The target is archaeal ribonuclease P protein component 4.

Target sequence: MSKRAGRRTQGHEKLARERIERLFTLAEESSKNNNPEESKRLVELARLIGKRYNQRLSKSQRIKICRKCNSFLNSGNSRNRLSPKGWKVVTCLDCGSIIRHRIQKREE

Starting minibinder sequence: MSSKEKYKKLKRSVKKLAKRSGRKNSSAVSSAIKGLKKAAEKGDDSALDLAEEILKAAEKSPRYLSVYFEDIVIIVQ

This is the structural model for those sequences.
Amino acid sequence: MSKRAGRRTQGHEKLARERIERLFTLAEESSKNNNPEESKRLVELARLIGKRYNQRLSKSQRIKICRKCNSFLNSGNSRNRLSPKGWKVVTCLDCGSIIRHRIQKREE
Amino acid sequence: MSSKEKYKKLKRSVKKLAKRSGRKNSSAVSSAIKGLKKAAEKGDDSALDLAEEILKAAEKSPRYLSVYFEDIVIIVQ
């Protein structure tokens, strides 16, 4: 039994990523089923597991949530607009955070 | 609170939630309790504290109890 003084092994890191992905799937499902508090708890848990195993959320995961309040974003709790500068601007209606994304161009 | 005391508290919480949901004899419950015991024997208080947070979430969202028990198994390894 390796004990690397509390360090996580690479096998545990892969498992953590898989659990985070599953929790994001459940958080999305809970959001769609109008269970926003459950969805927030699932997002929060995914982030806590990531912190324990040094697994940062992927870009695709980060764009799906409000990182300030853990809401899984959908049309009912977010506002989307396109800025004059070509950014996608997402406002989390649960906490007021504003998130800006560069728009990805397929031909790049 | 000592790691042994944390383990006993968490074990009771797992059993209570499992009984309320009809999962008392599930493999996920057994694995979670075994993993919590091992974490306490190692003195891994951060794992025990995270497990406590998971169980608090499970009390509020019981339809995902098996998922929460599996997550406890992973964090205590």

All structures and binding outcomes here are computer predictions, not measurements.

What happens with Y64F and E70I together? Binder Tyr64, in a loop, rests against target Leu26, Glu38 and Leu42 and hydrogen-bonds to Ser30. Binder Glu70, in helix 4, forms salt bridges with target Arg19 and Arg22.

Result: Predicted binding is reduced, and the starting sequence remains the working design. The variant cannot be placed reliably on the target. Losing either the hydroxyl or the negative charge could be responsible.

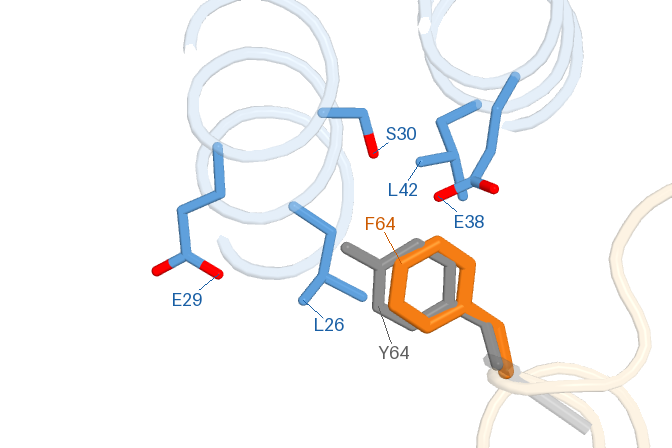
Y64F, with the old side chain gray, the new one orange, and target residues including Leu26, Ser30 and Glu38 blue. Dashes in these pictures mark polar contacts in a single prediction; only those that persist from model to model count as bonds in the text.

What does K60A do? Binder Lys60, in helix 3, lies against target Arg41 and makes a backbone hydrogen bond with it.

Result: Predicted binding is essentially unchanged, and the change is not kept. Ala60 still touches Arg41, perhaps enough here, although the hydrogen bond disappears and binder Asp71 loses contact with target Ile49.

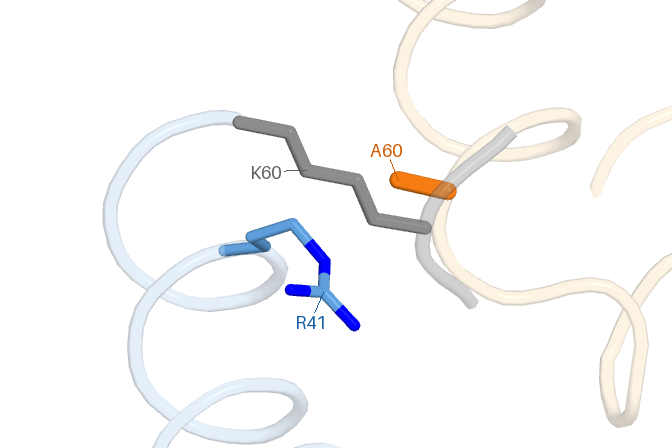
K60A beside target Arg41.

How do R63E and Y68F fare? The binder's loop residue Arg63 forms a salt bridge with target Glu38, while its Tyr68, in helix 4, meets target Leu42 and Leu45.

Result: The pair ranks worse and is dropped. No dependable structure emerges, so repulsion from Glu38 and loss of the tyrosine hydroxyl both remain possible causes.

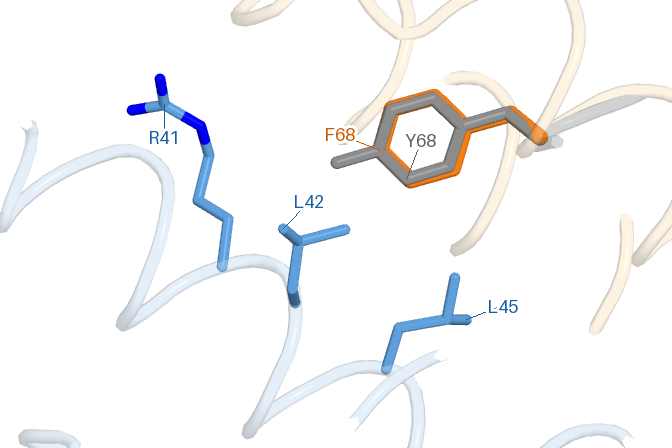
Y68F near target Arg41, Leu42 and Leu45.

What about S46D? Binder Ser46, in helix 3, hydrogen-bonds to target Arg52.

Result: The variant ranks about the same, so serine stays. Asp46 only grazes Arg52 and forms no salt bridge, suggesting that opposite charges also need suitable geometry.

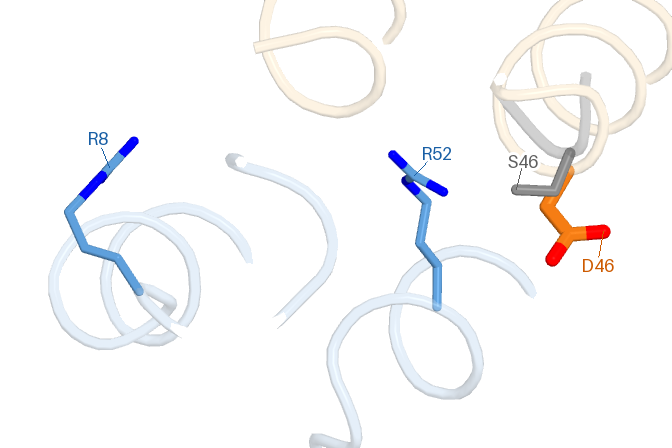
S46D with target Arg8 and Arg52.

What follows from L50D? Binder Leu50, one turn along helix 3, sits against target Leu48 and Arg52.

Result: Predicted affinity increases greatly, and this becomes the working design. Asp50 keeps the Leu48 contact and forms a salt bridge with Arg52. Binder Asp71 also gains contact with target Leu45, and binder Ile75 with target Leu48 and Ile49. The charge pair probably helps seat the neighboring helix on this hydrophobic patch.

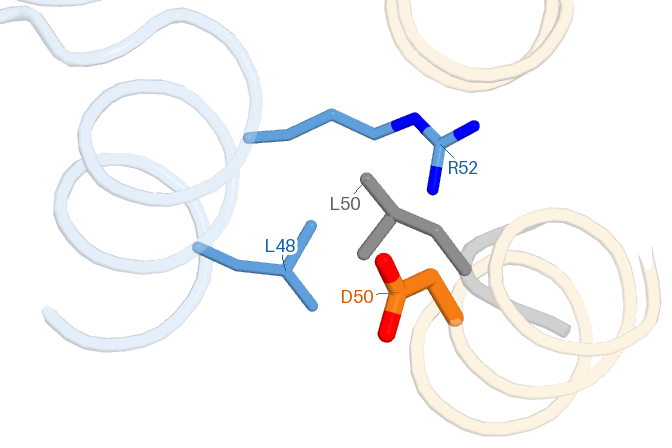
L50D with target Leu48 and Arg52.

What do Y64N and V73I bring? Binder Tyr64 contacts target Leu26, Ser30, Glu38 and Leu42, whereas binder Val73, in helix 4, has no consistent target partner.

Result: The variant is predicted to bind much more weakly and is discarded. Its position is uncertain. Asparagine probably cannot cover the surface that the ring does, though the two changes are not separated.

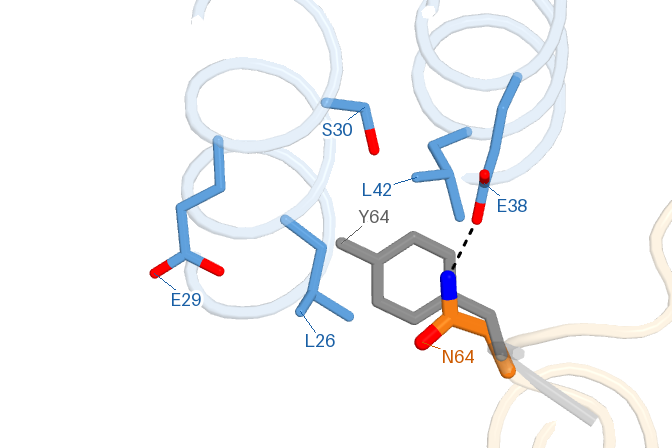
Y64N among target Leu26, Ser30, Glu38 and Leu42.

What does K60A do with Asp50 in place? Binder Lys60 still lies along target Arg41 and makes the backbone hydrogen bond.

Result: Predicted binding is sharply reduced, so lysine stays. Ala60 hardly reaches Arg41, and binder Ser61 loses its hydrogen bond to that arginine. A change tolerated earlier is now costly, perhaps because the binder sits differently.

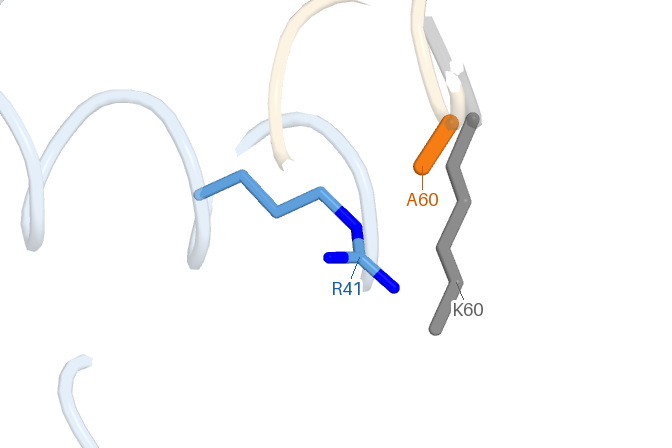
K60A next to target Arg41.

How do Y68H and D71E fare in helix 4? Binder Tyr68 touches target Leu45. Binder Asp71 meets target Leu45 and Ile49 and forms a salt bridge with Arg19.

Result: This step ranks far worse and is set aside, with no trustworthy model of the complex. A smaller, more polar ring or a longer acidic side chain might fit the hydrophobic patch poorly.

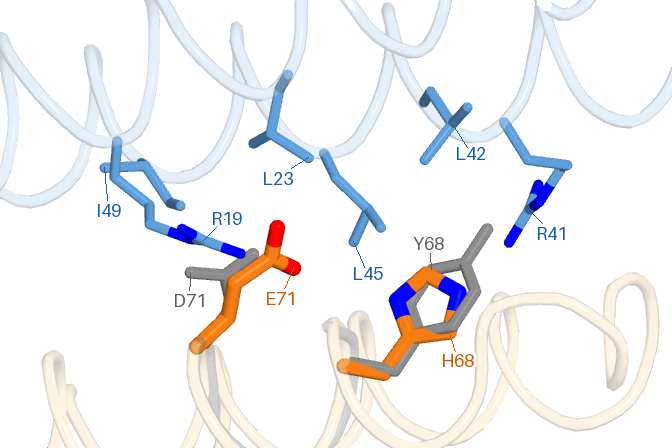
Y68H and D71E near target Arg19, Leu42, Leu45 and Ile49.

What if K60N accompanies R63E? Binder Lys60 contacts target Arg41, and binder Arg63 pairs with target Glu38.

Result: Predicted affinity decreases steeply, and neither change is kept. Asn60 retains only the backbone hydrogen bond, while Glu63 leaves Glu38 and just brushes target Asn35. Binder Ser61 trades packing for a hydrogen bond with Glu38, and binder Asp50 loses its salt bridge. The lost packing and charge pairs probably both contribute.

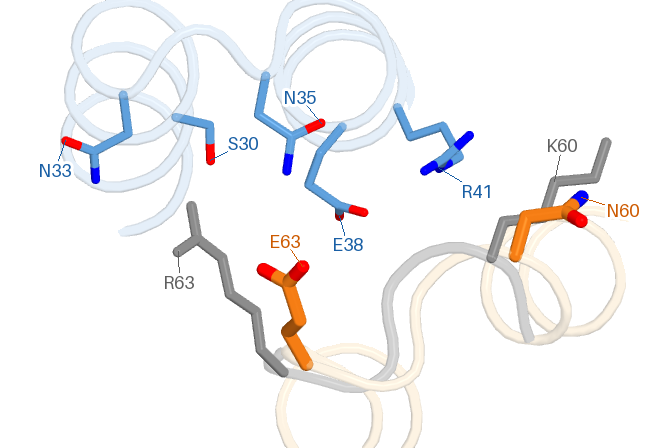
K60N and R63E with target Asn35, Glu38 and Arg41.

What comes of I74L and I75K in helix 4? Binder Ile74 touches target Leu15, Arg19 and Tyr53, and binder Ile75 touches target Leu48, Ile49 and Arg52. They make backbone hydrogen bonds with Tyr53 and Arg52, respectively.

Result: The pair is predicted to impair binding severely and is dropped. Its placement is unreliable, but lysine would plausibly be unwelcome between hydrophobic residues and an arginine. Leucine's share is unknown.

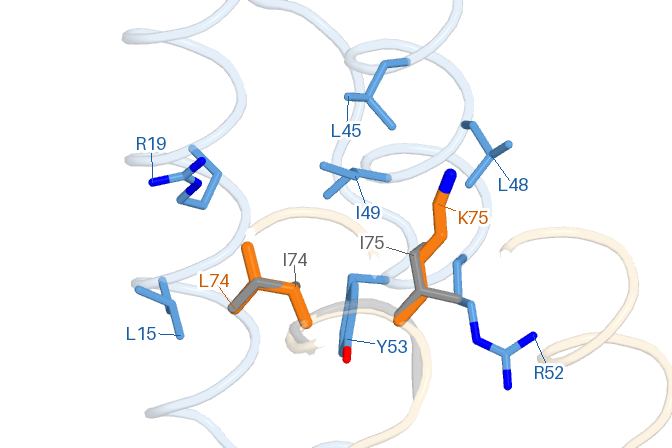
I74L and I75K laid onto the earlier design's pose, near target Leu15, Ile49, Arg52 and Tyr53.

What about D50T with A57Y? In helix 3, binder Asp50 touches target Leu48 and pairs with Arg52, while binder Ala57 touches target Arg41.

Result: The variant ranks far worse and is not adopted. Thr50 keeps Leu48 but lacks the salt bridge, and Tyr57 reaches target Arg41 and Glu44. Binder Lys60, Glu70 and Ile75 also lose interactions. The missing charge, the bulky ring or both may be to blame.

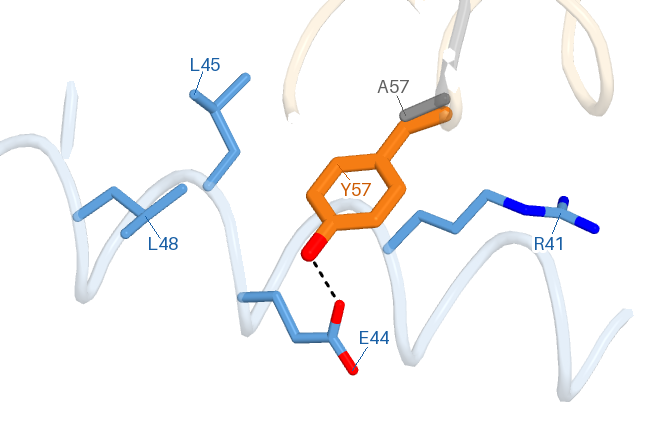
A57Y near target Arg41, Glu44, Leu45 and Leu48.

How do E53D and Q77V fare? Binder Glu53, in helix 3, grazes target Leu48, and the binder's terminal Gln77 lightly touches target His12, Leu15 and Tyr53.

Result: Predicted binding is reduced, leaving the working design as it is. Val77 settles against His12, while Asp53 has no lasting target contact. These small shifts do not clearly explain the decline.

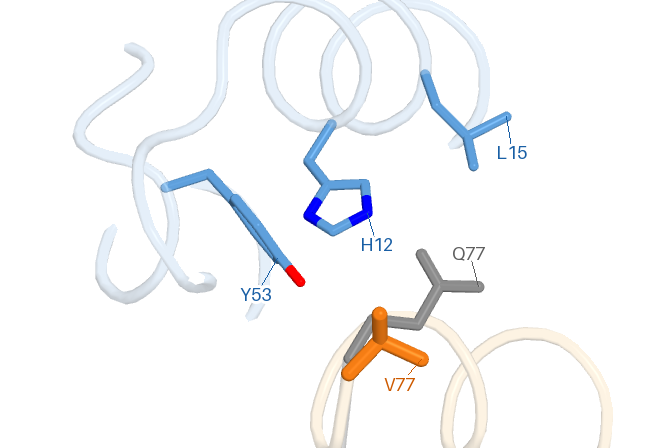
Q77V with target His12, Leu15 and Tyr53.

What does A57R do alone? Binder Ala57 presents its methyl group to target Arg41.

Result: Predicted affinity decreases greatly, and the change is discarded. The bound arrangement is uncertain, but a long, positive side chain could crowd or repel Arg41, even with target Glu44 nearby.

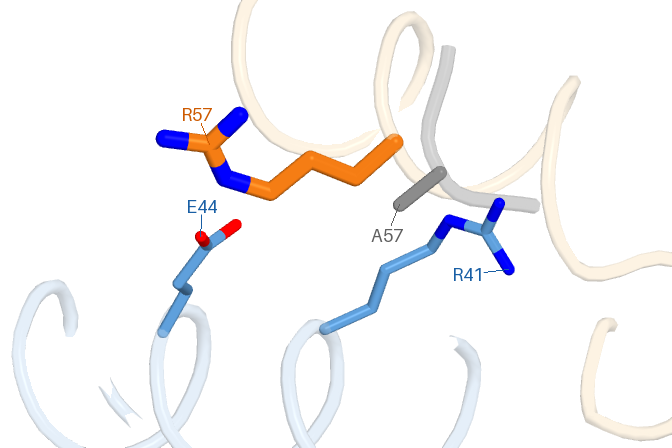
A57R beside target Arg41 and Glu44.

What happens with K60D? This reverses the charge of binder Lys60, which rests on target Arg41.

Result: The variant is predicted to bind far more weakly and is dropped. Asp60 does form a salt bridge with Arg41, but the backbone hydrogen bond goes, as do those from binder Ser61 to Arg41 and binder Tyr64 to target Ser30. The new charge pair apparently cannot repay those losses.

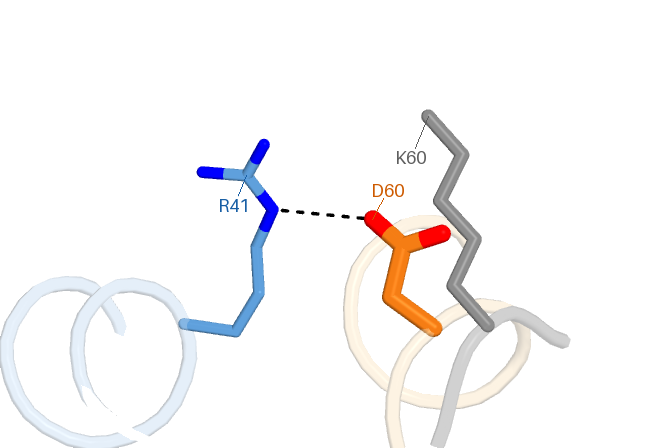
K60D with target Arg41.

What do A57L and D71N bring? Binder Ala57 touches target Arg41, while binder Asp71 pairs with target Arg19 and lies against Leu45 and Ile49.

Result: Predicted binding is improved, and both changes enter the working design. Leu57 spans target Arg41, Glu44 and Leu45, and Asn71 keeps its packing without the salt bridge. Binder Ile54 gains target Leu48, and binder Ser61 and Tyr68 hydrogen-bond to target Glu38, which loses its salt bridge with binder Arg63. Fuller hydrophobic packing may explain the gain, but neither change is tested alone.

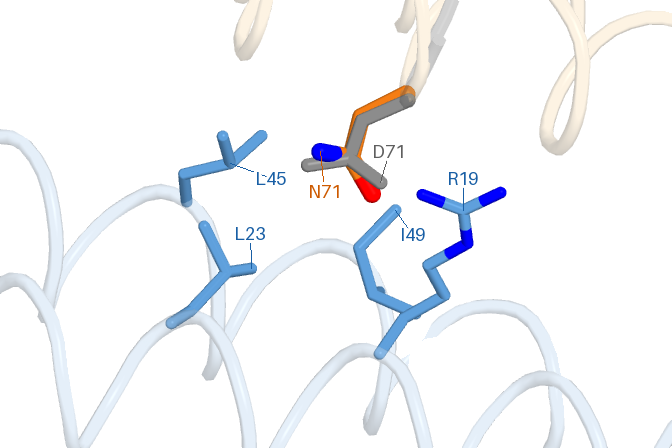
D71N among target Arg19, Leu23, Leu45 and Ile49.

What follows from E53K and I74F? Binder Glu53 skims target Leu48. Binder Ile74 contacts target Arg19 and Tyr53, with a backbone hydrogen bond to the latter.

Result: The variant is predicted to bind more tightly and becomes the working design. Lys53 rests on Leu48, and Phe74 adds target His12, Leu15, Ala16 and Ile49 to the existing contacts. Binder Asn71 gains a hydrogen bond to Arg19, although binder Asp44 and Ser61 lose their bonds to target Arg52 and Arg41, respectively. The ring seems to fill its pocket more fully, but Lys53 may also contribute.

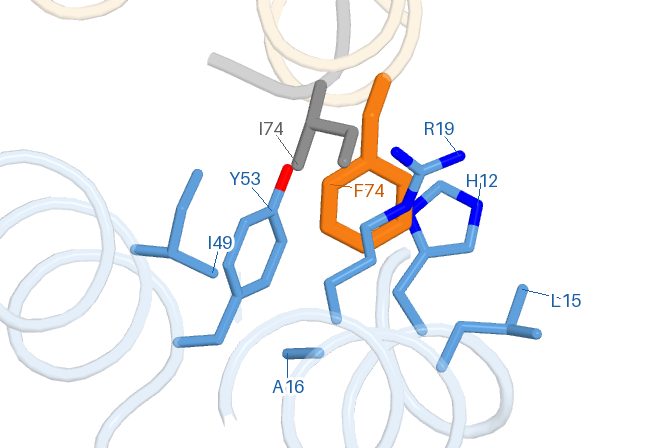
I74F among target His12, Leu15, Ala16, Arg19, Ile49 and Tyr53.

What does D44N do? Binder Asp44, in a loop, now has only glancing contact with target Arg52.

Result: Predicted binding is about the same, so aspartate stays. Asn44 is similarly peripheral, suggesting that this charge matters little. Hydrogen bonds gained by binder Ser46 and Ser61 bring no evident benefit.

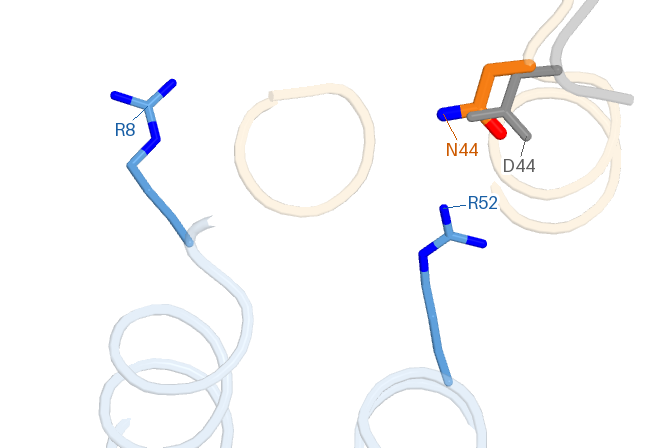
D44N near target Arg8 and Arg52.

How do L57V and E70K fare? Binder Leu57 covers target Arg41, Glu44 and Leu45, while binder Glu70 now scarcely reaches target Arg19.

Result: The pair ranks about level with the working design and is not kept. Val57 retains Arg41 and Glu44 but loses Leu45, and Lys70 remains marginal. Contacts gained and lost elsewhere may balance out.

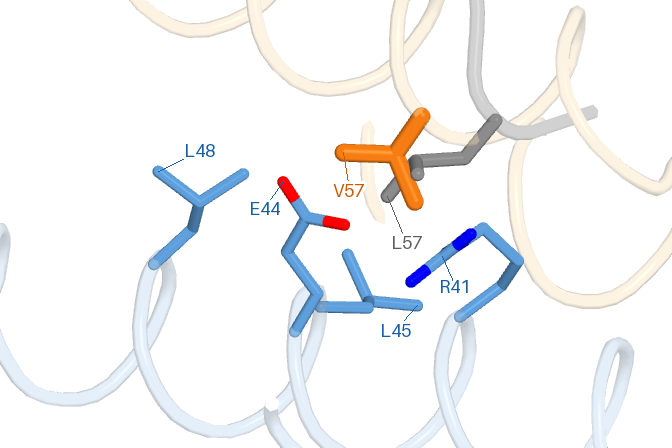
L57V near target Arg41, Glu44, Leu45 and Leu48.

What about D44A with F74M? Binder Asp44 brushes target Arg52, and binder Phe74 sits among target His12, Leu15, Ala16, Arg19, Ile49 and Tyr53.

Result: Predicted affinity holds roughly steady, and neither change is adopted. Ala44 makes no regular target contact, while Met74 keeps the backbone hydrogen bond and every partner except His12. A large, flexible hydrophobic side chain can apparently stand in for the ring.

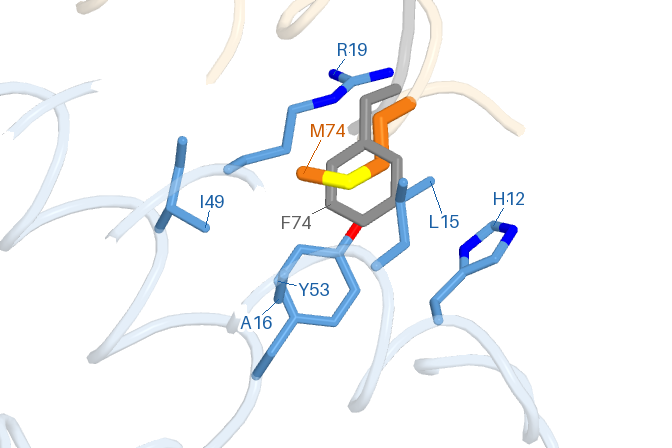
F74M among target His12, Leu15, Ala16, Arg19, Ile49 and Tyr53.

The best design overall carries L50D, E53K, A57L, D71N and I74F. It is predicted to bind far more tightly than the start, with a confidently modelled interface.

Final sequence: MSSKEKYKKLKRSVKKLAKRSGRKNSSAVSSAIKGLKKAAEKGDDSALDDAEKILKLAEKSPRYLSVYFENIVFIVQ

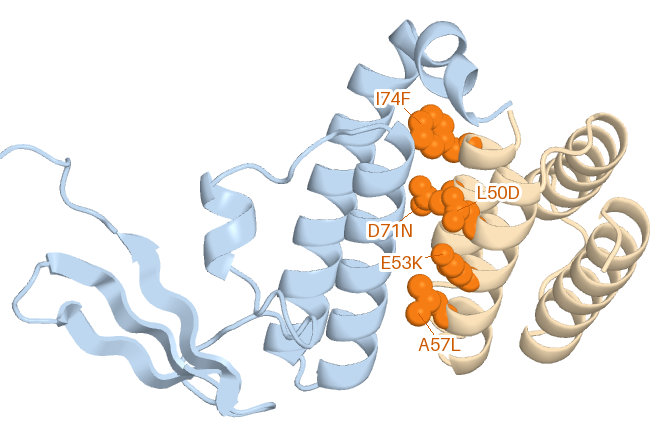
The final complex, with the target pale blue, the binder pale orange and the changed side chains as orange spheres.

What does this target want from a binder? The predictions favor hydrophobic coverage of target Leu45, Leu48 and Ile49, bordered by well-placed polar contacts. The clearest single gain is aspartate at binder position 50, paired with target Arg52. They also favor a large hydrophobic residue at 74, phenylalanine or methionine, and a moderate aliphatic one at 57, leucine or valine. That evidence, like the support for binder Lys53 and Asn71, comes from paired changes.

Binder Lys60 is best kept against target Arg41 once Asp50 is present. Binder Tyr64, Tyr68 and Ile75 also appear worth preserving, since every paired change involving them ranks worse. Positions 44 and 70 look tolerant in the final design.

The predictions disfavor arginine at 57 and short side chains at 60, even an acid that pairs with Arg41. Less certainly, they disfavor tyrosine at 57, glutamate at 63 and lysine at 75. A new salt bridge is expected to help most when the surrounding packing and hydrogen bonds survive.